# Tuning a nanobody against a DUF3786 protein

The target is a DUF3786 domain-containing protein from Desulfobacterales.

Target sequence: MPIQEQVLILHYMMGGTSPVPASPGNWIAYREIPGASFYFGPFVKRAVNPLKKVFGRNVSGLVRAAEMLAGKAIEAGDAGFEFHLLPHAPMRLILWEGDEEFEPEANILFSESIADFFSPEDVAWYAGMLVYRLIALSV

Its site is mostly helical. One stretch supplies Trp125, Tyr132, Arg133, Ile135, Ala136 and Leu137, followed by Val139 in a loop. Another supplies Lys45, Arg46, Pro50, Lys53 and Val54, while Glu5 lies near the N-terminus.

The binder is a 117-residue nanobody, numbered sequentially along its chain rather than by an antibody scheme.

Starting sequence: QVQLQESGGGLVQAGGSLRLSCKASGISVSDAFMTWYRQAPGKERELVALIDFGGSTDTVDSVKGRFTISRDNVQNTVYLEMNNLKPEDTAVYYCNAIVMDTVEKYWGQGTQVTVSS

Co-folded model of the target and the binder:
Amino acid sequence: MPIQEQVLILHYMMGGTSPVPASPGNWIAYREIPGASFYFGPFVKRAVNPLKKVFGRNVSGLVRAAEMLAGKAIEAGDAGFEFHLLPHAPMRLILWEGDEEFEPEANILFSESIADFFSPEDVAWYAGMLVYRLIALSV
Amino acid sequence: QVQLQESGGGLVQAGGSLRLSCKASGISVSDAFMTWYRQAPGKERELVALIDFGGSTDTVDSVKGRFTISRDNVQNTVYLEMNNLKPEDTAVYYCNAIVMDTVEKYWGQGTQVTVSS
């Protein structure tokens, strides 16, 4: 079955039996997820590139959208936010705004335990879910 | 080339139901992030419900449990089923598509929903 929200929720519900940690521990990049190198291209295409394209020169739009999605501001980049769309799988999103001379940059970070719930392909899908919800809220 | 056409709006009494339709042409609804927005008189446009590429749905808190978004890939149509309607749901409802990867955005012309008390 290709990945869909129902499949993603099922994987989440069937993954990990541990209680929600008091904190997520370390934050890791996509490349640090075991087995992720093969899916890095799809992750960039589905999540990182749309994020930079829409918000890379519109940081205020990201801030507004993130607040509407109940993101918690963090001190990182020109704008940084932590999201808890699903329990046990928080994400951090960090944006450095571009200008005439420099391209925007973005990073999406995951709890180190995310592999307990999701394959690398699922994580790329999950990151895309976040980014496109922010895009819709920024319209 | 890409067109979205809303229908199904109208006048309804509080507590009633309506189903809005958004028929797409020039794009498959399965290739787009489909969203319903609404704009009440004198207010800013707000997101109401969305369905992503994989069929995952979400609704804003004010309509959660009352509104349901769905997609029919055969009819190339997205629906908004609205139940237990309230006067504050009165607005023009707009369909929007955001194309995967390119993030191109397309809007329908809107359909009026009026809920009388």

Every structure here, and every verdict on binding, comes from computation rather than measurement. Each mutant is built on and compared with the template, the best design so far. All substitutions are in the binder.

## V99L/M100W

Does V99L/M100W gain or lose affinity relative to the template?

Prediction: It loses affinity.

In CDR3, Val99 and Met100 only graze target Tyr132. Leu99 does the same, while the larger Trp100 rests against target Lys45 and Arg46. The added contact does not explain the loss.

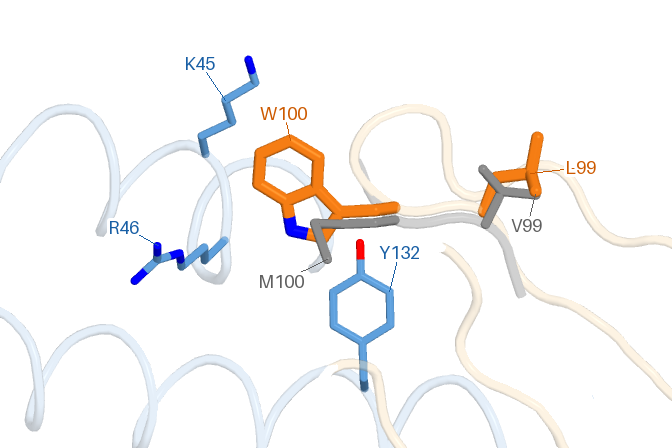
V99L/M100W near target Lys45, Arg46 and Tyr132, with old side chains gray, new ones orange and target residues blue. Throughout, dashed lines are the polar contacts of just the one model drawn; the text counts only contacts that most of the models share.

## S56A/D101Q

Does S56A/D101Q improve affinity for the target?

Prediction: No, affinity drops.

In CDR2, Ala56 still touches target Glu5 but lacks serine's hydrogen bond to target Arg133. Neutral Gln101 in CDR3 keeps a backbone hydrogen bond to target Tyr132 but gives up aspartate's salt bridge to target Lys45. The binder's Asp52 also loses its bridge to Arg133. Any of these losses could contribute.

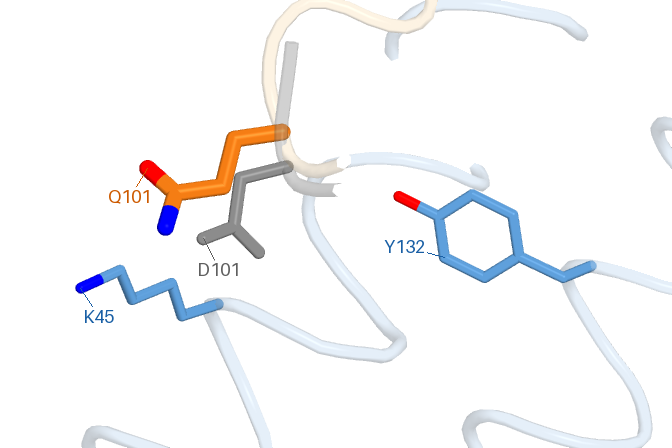
D101Q beside target Lys45 and Tyr132.

## D52M/D101Q

Does D52M/D101Q bind more tightly than the template?

Prediction: No, binding is weaker.

No reliable binding pose emerges. The substitutions remove the charges that pair CDR2 with target Arg133 and CDR3 with target Lys45, a plausible cause of the decline.

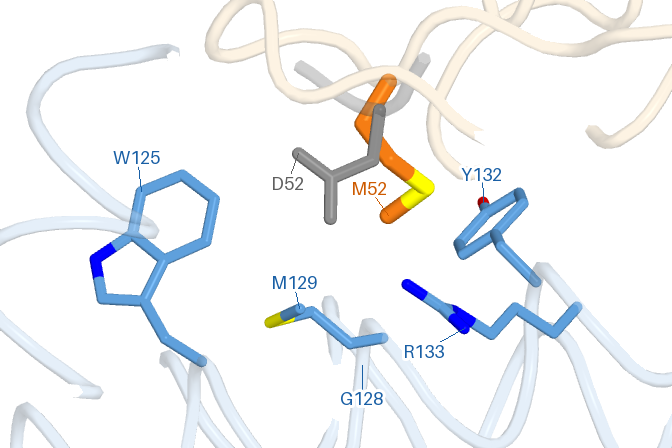
D52M among target Trp125, Met129, Tyr132 and Arg133.

## V99L

Is affinity gained or lost with V99L alone?

Prediction: It is lost.

Leucine, like valine, scarcely reaches target Tyr132, so contacts offer no explanation. The β-branched valine may better support the shape of CDR3.

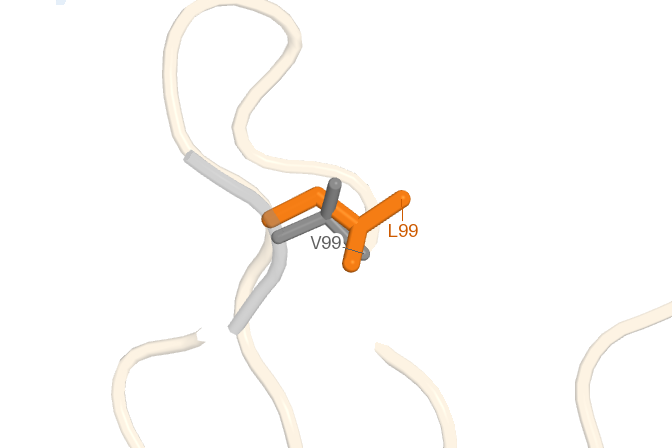
V99L, with no target residue near enough to be drawn.

## M100W

Does M100W alone improve affinity?

Prediction: No, it falls.

Tryptophan turns methionine's glancing contact into packing against target Arg46 and Tyr132. However, the binder's Asp58 loses its salt bridge to target Arg133, which may offset that gain.

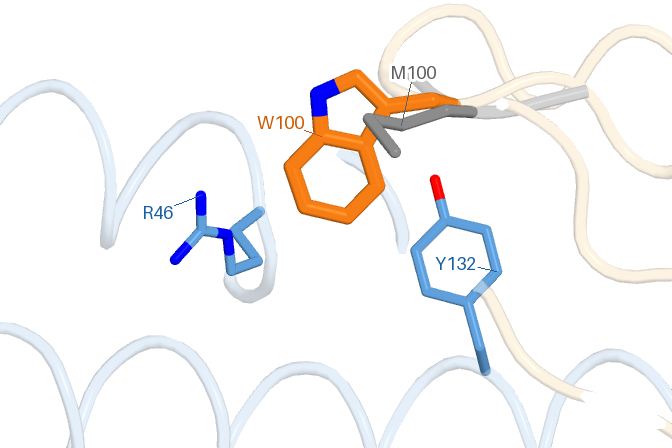
M100W beside target Arg46 and Tyr132.

## T102V

Does T102V tighten binding?

Prediction: No, binding is much weaker.

Thr102 in CDR3 only brushes target Lys53, yet swapping its hydroxyl for a methyl leaves the complex uncertain. That light contact cannot account for so large an effect.

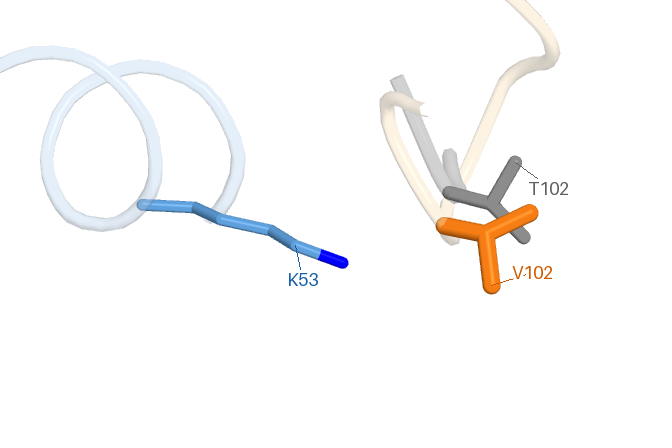
T102V next to target Lys53.

## S56Q/T102Y

Does S56Q/T102Y gain or lose affinity?

Prediction: It loses a great deal.

Both side chains grow, one where Ser56 meets target Glu5 and Arg133, the other near target Lys53. Crowding is possible, but without a dependable pose neither substitution can be singled out.

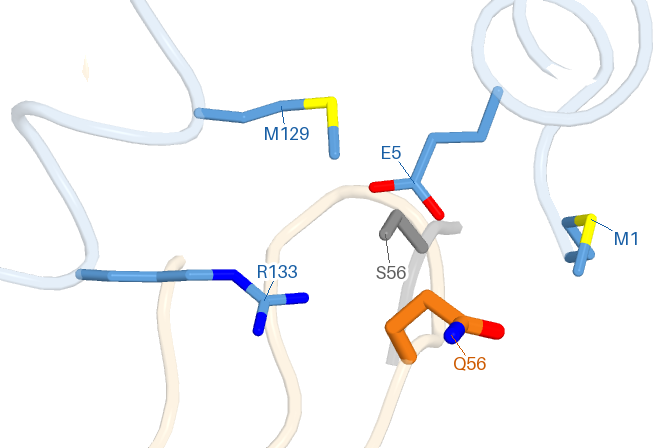
S56Q near target Met1, Glu5, Met129 and Arg133.

## S56A/I98Y

Is affinity improved by S56A/I98Y?

Prediction: No, it drops sharply.

The nanobody cannot be placed with confidence. Ile98 in CDR3 normally nestles against target Tyr132 and Ile135, where tyrosine may be too bulky, and Ala56 again removes the hydroxyl that bonds to target Arg133.

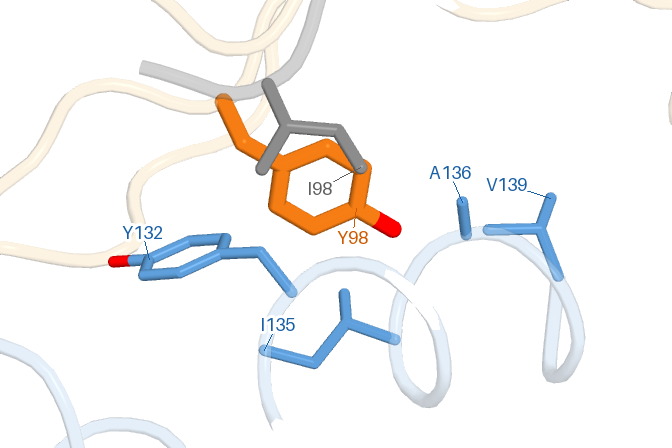
I98Y among target Tyr132, Ile135, Ala136 and Val139.

## L50D/D52L

Does L50D/D52L bind more tightly?

Prediction: No, it binds far more weakly.

In the template's CDR2, Leu50 lies against target Arg133 while Asp52 pairs with its charge. Exchanging them preserves net charge but yields no convincing pose, suggesting that the placement of each group matters.

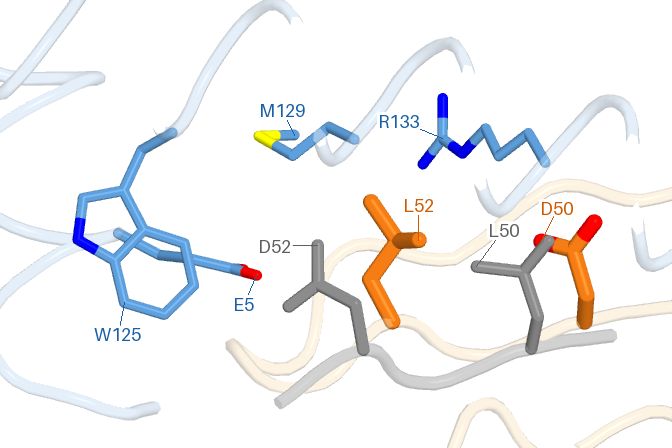
L50D/D52L near target Glu5, Trp125, Met129 and Arg133.

## I98Q/D101S

Does affinity rise or fall with I98Q/D101S?

Prediction: It falls steeply.

Glutamine puts a polar group where isoleucine covers target Tyr132 and Ile135, and serine cannot form a salt bridge with target Lys45. The modelled complex is unreliable, and either change could be responsible.

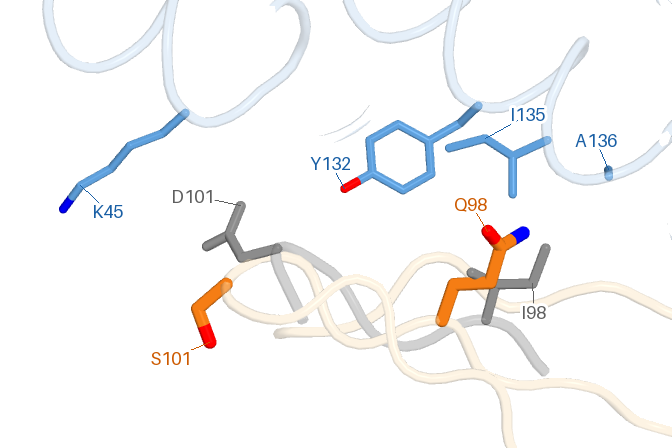
I98Q/D101S beside target Lys45, Tyr132, Ile135 and Ala136.

## V103F

Does V103F improve affinity?

Prediction: No, affinity drops greatly.

Val103 in CDR3 fits among target Pro50, Lys53, Val54 and Tyr132. With phenylalanine no clear pose is found, perhaps because this niche cannot hold a ring.

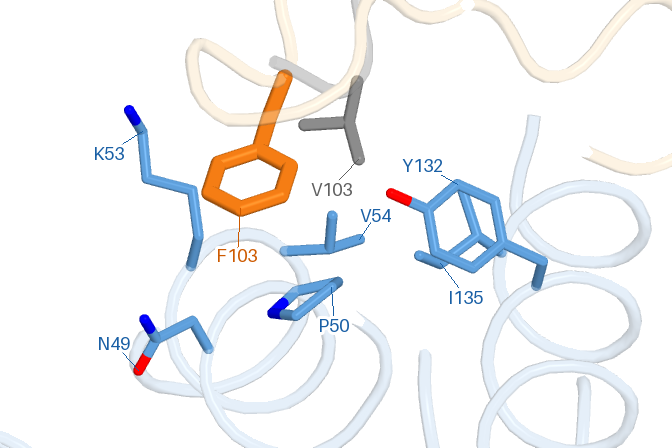
V103F among target Pro50, Lys53, Val54, Tyr132 and Ile135.

## T57V/T102V

Is binding tighter with T57V/T102V?

Prediction: No, it is weaker.

Position 57 in CDR2 loses its backbone hydrogen bond to target Glu5, and the binder's Val103 slips off target Tyr132. Val102 gains a backbone hydrogen bond to target Lys53, so valine here can be accommodated, although T102V alone gives no clear pose.

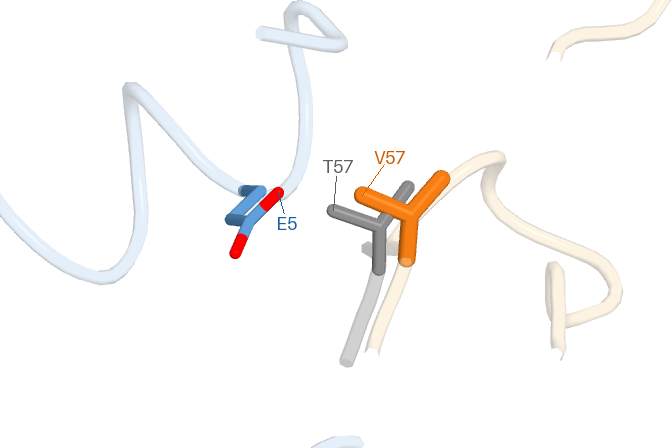
T57V next to target Glu5.

## L50D/D101N

Does L50D/D101N gain or lose affinity?

Prediction: It loses heavily.

Asp50 replaces the nonpolar contact with target Arg133, and Asn101 keeps aspartate's shape without the charge that attracts target Lys45. No trustworthy pose remains to separate their effects.

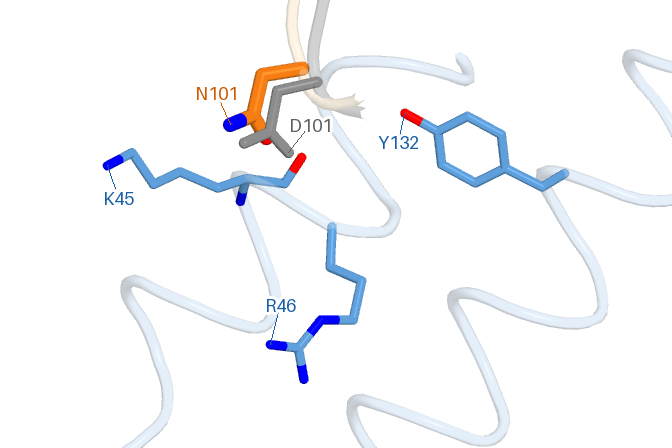
D101N near target Lys45, Arg46 and Tyr132.

## L50D

Does L50D by itself improve affinity?

Prediction: No, affinity is far lower.

This substitution is enough to leave the pose unresolved. An acid near target Arg133 sounds attractive, but the binder's Asp52 and Asp58 already serve that charge. Another probably adds repulsion while sacrificing leucine's packing.

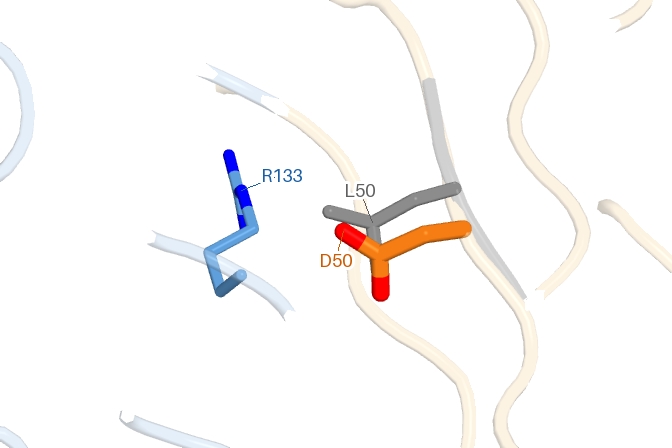
L50D beside target Arg133.

## M100W/K105I

Does M100W/K105I bind more tightly than the template?

Prediction: Yes, it binds more tightly.

Trp100 packs against target Arg46, Trp125 and Tyr132. At the end of CDR3, Lys105 merely skims target Ile135, whereas Ile105 settles on target Val139. The binder's framework Arg45 gains a hydrogen bond to the Val139 backbone. These gains apparently outweigh losing the binder's Asp58 salt bridge and its Val103 contacts with target Val54 and Tyr132.

Since M100W alone fares worse, K105I makes the difference in this background, perhaps by matching a nonpolar patch. Both substitutions enter the template.

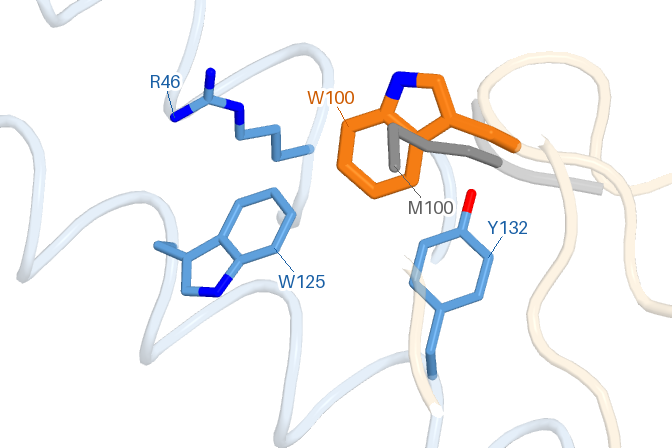
M100W among target Arg46, Trp125 and Tyr132.

## T35S/V103S

Is affinity gained or lost with T35S/V103S?

Prediction: Much of it is lost.

Ser35 in CDR1, like threonine, hardly touches target Ala136. Ser103 loosens valine's packing on target Pro50, Lys53 and Ile135. The binder's Leu47 also leaves target Ala136 and Leu137, and its Leu50 leaves target Arg133. Lost packing probably outweighs the Asp58 salt bridge, which returns.

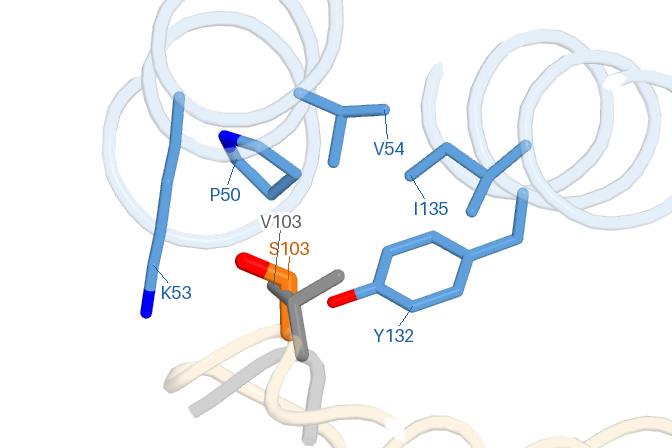
V103S among target Pro50, Lys53, Val54, Tyr132 and Ile135.

## F33Q

Does F33Q improve affinity?

Prediction: Yes, affinity improves.

Phe33 in CDR1 covers target Tyr132, Arg133 and Ala136. Glutamine keeps the Tyr132 packing and adds a hydrogen bond to that residue's backbone, and the binder's Asp58 regains its bridge to Arg133. These polar bonds seem worth more than the ring's broader contact. F33Q joins the template.

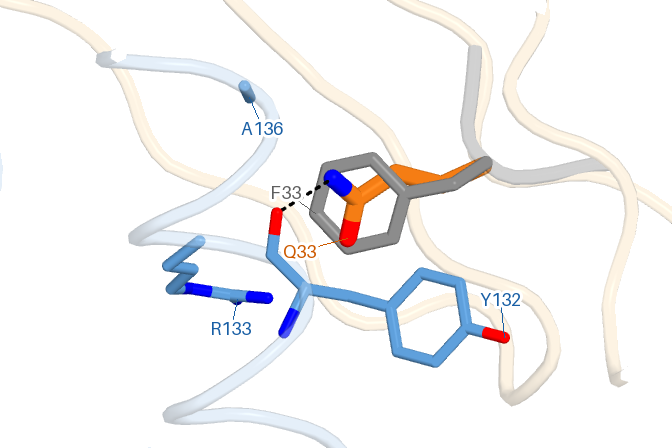
F33Q beside target Tyr132, Arg133 and Ala136.

## Q33F/W100I

Does Q33F/W100I bind more tightly?

Prediction: No, binding is weaker.

Phe33 packs on target Tyr132 and Arg133 but cannot make glutamine's hydrogen bond. Ile100 keeps tryptophan's contact with target Arg46 but loses Tyr132. Because the reversion undoes a known gain in the predictions, the share due to W100I is unclear.

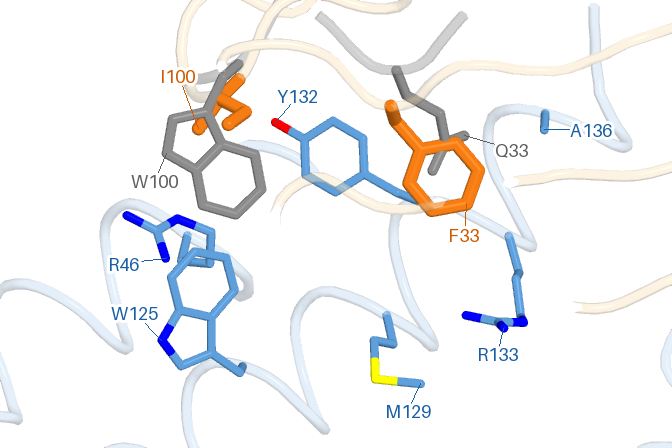
Q33F/W100I near target Arg46, Trp125, Tyr132, Arg133 and Ala136.

## What the target wants

The best design is F33Q/M100W/K105I. It has a confidently modelled interface and is predicted to bind far better than the starting nanobody.

Final sequence: QVQLQESGGGLVQAGGSLRLSCKASGISVSDAQMTWYRQAPGKERELVALIDFGGSTDTVDSVKGRFTISRDNVQNTVYLEMNNLKPEDTAVYYCNAIVWDTVEIYWGQGTQVTVSS

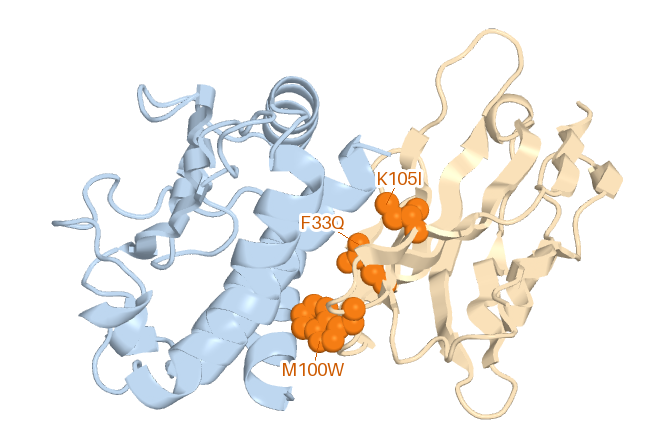
The final complex, with the target pale blue, the binder pale orange and side chains that differ from the start as orange spheres.

The predictions favor surrounding target Tyr132 with the binder's Phe53, Ile98 and Trp100, while Gln33 bonds to its backbone. Target Arg133 suits acids at binder positions 52 and 58 with nonpolar Leu50 alongside, and target Lys45 pairs with the binder's Asp101. Position 103 favors a compact hydrophobe against target Pro50, Lys53 and Val54.

The framework contributes too: the binder's Tyr37, Arg45, Leu47 and Trp107 hold target Ala136, Leu137 and Val139. Trp100 is favored together with Ile105, although Ile105's own packing is not evident in the final model.

The predictions argue against an acid at binder position 50, phenylalanine at 103, and the substitutions tried at the lightly contacting positions 99 and 102. Removing the charge at 52 or 101, replacing Ser56 or Ile98, and shrinking Val103 also look unfavorable, though that evidence comes only from double mutants.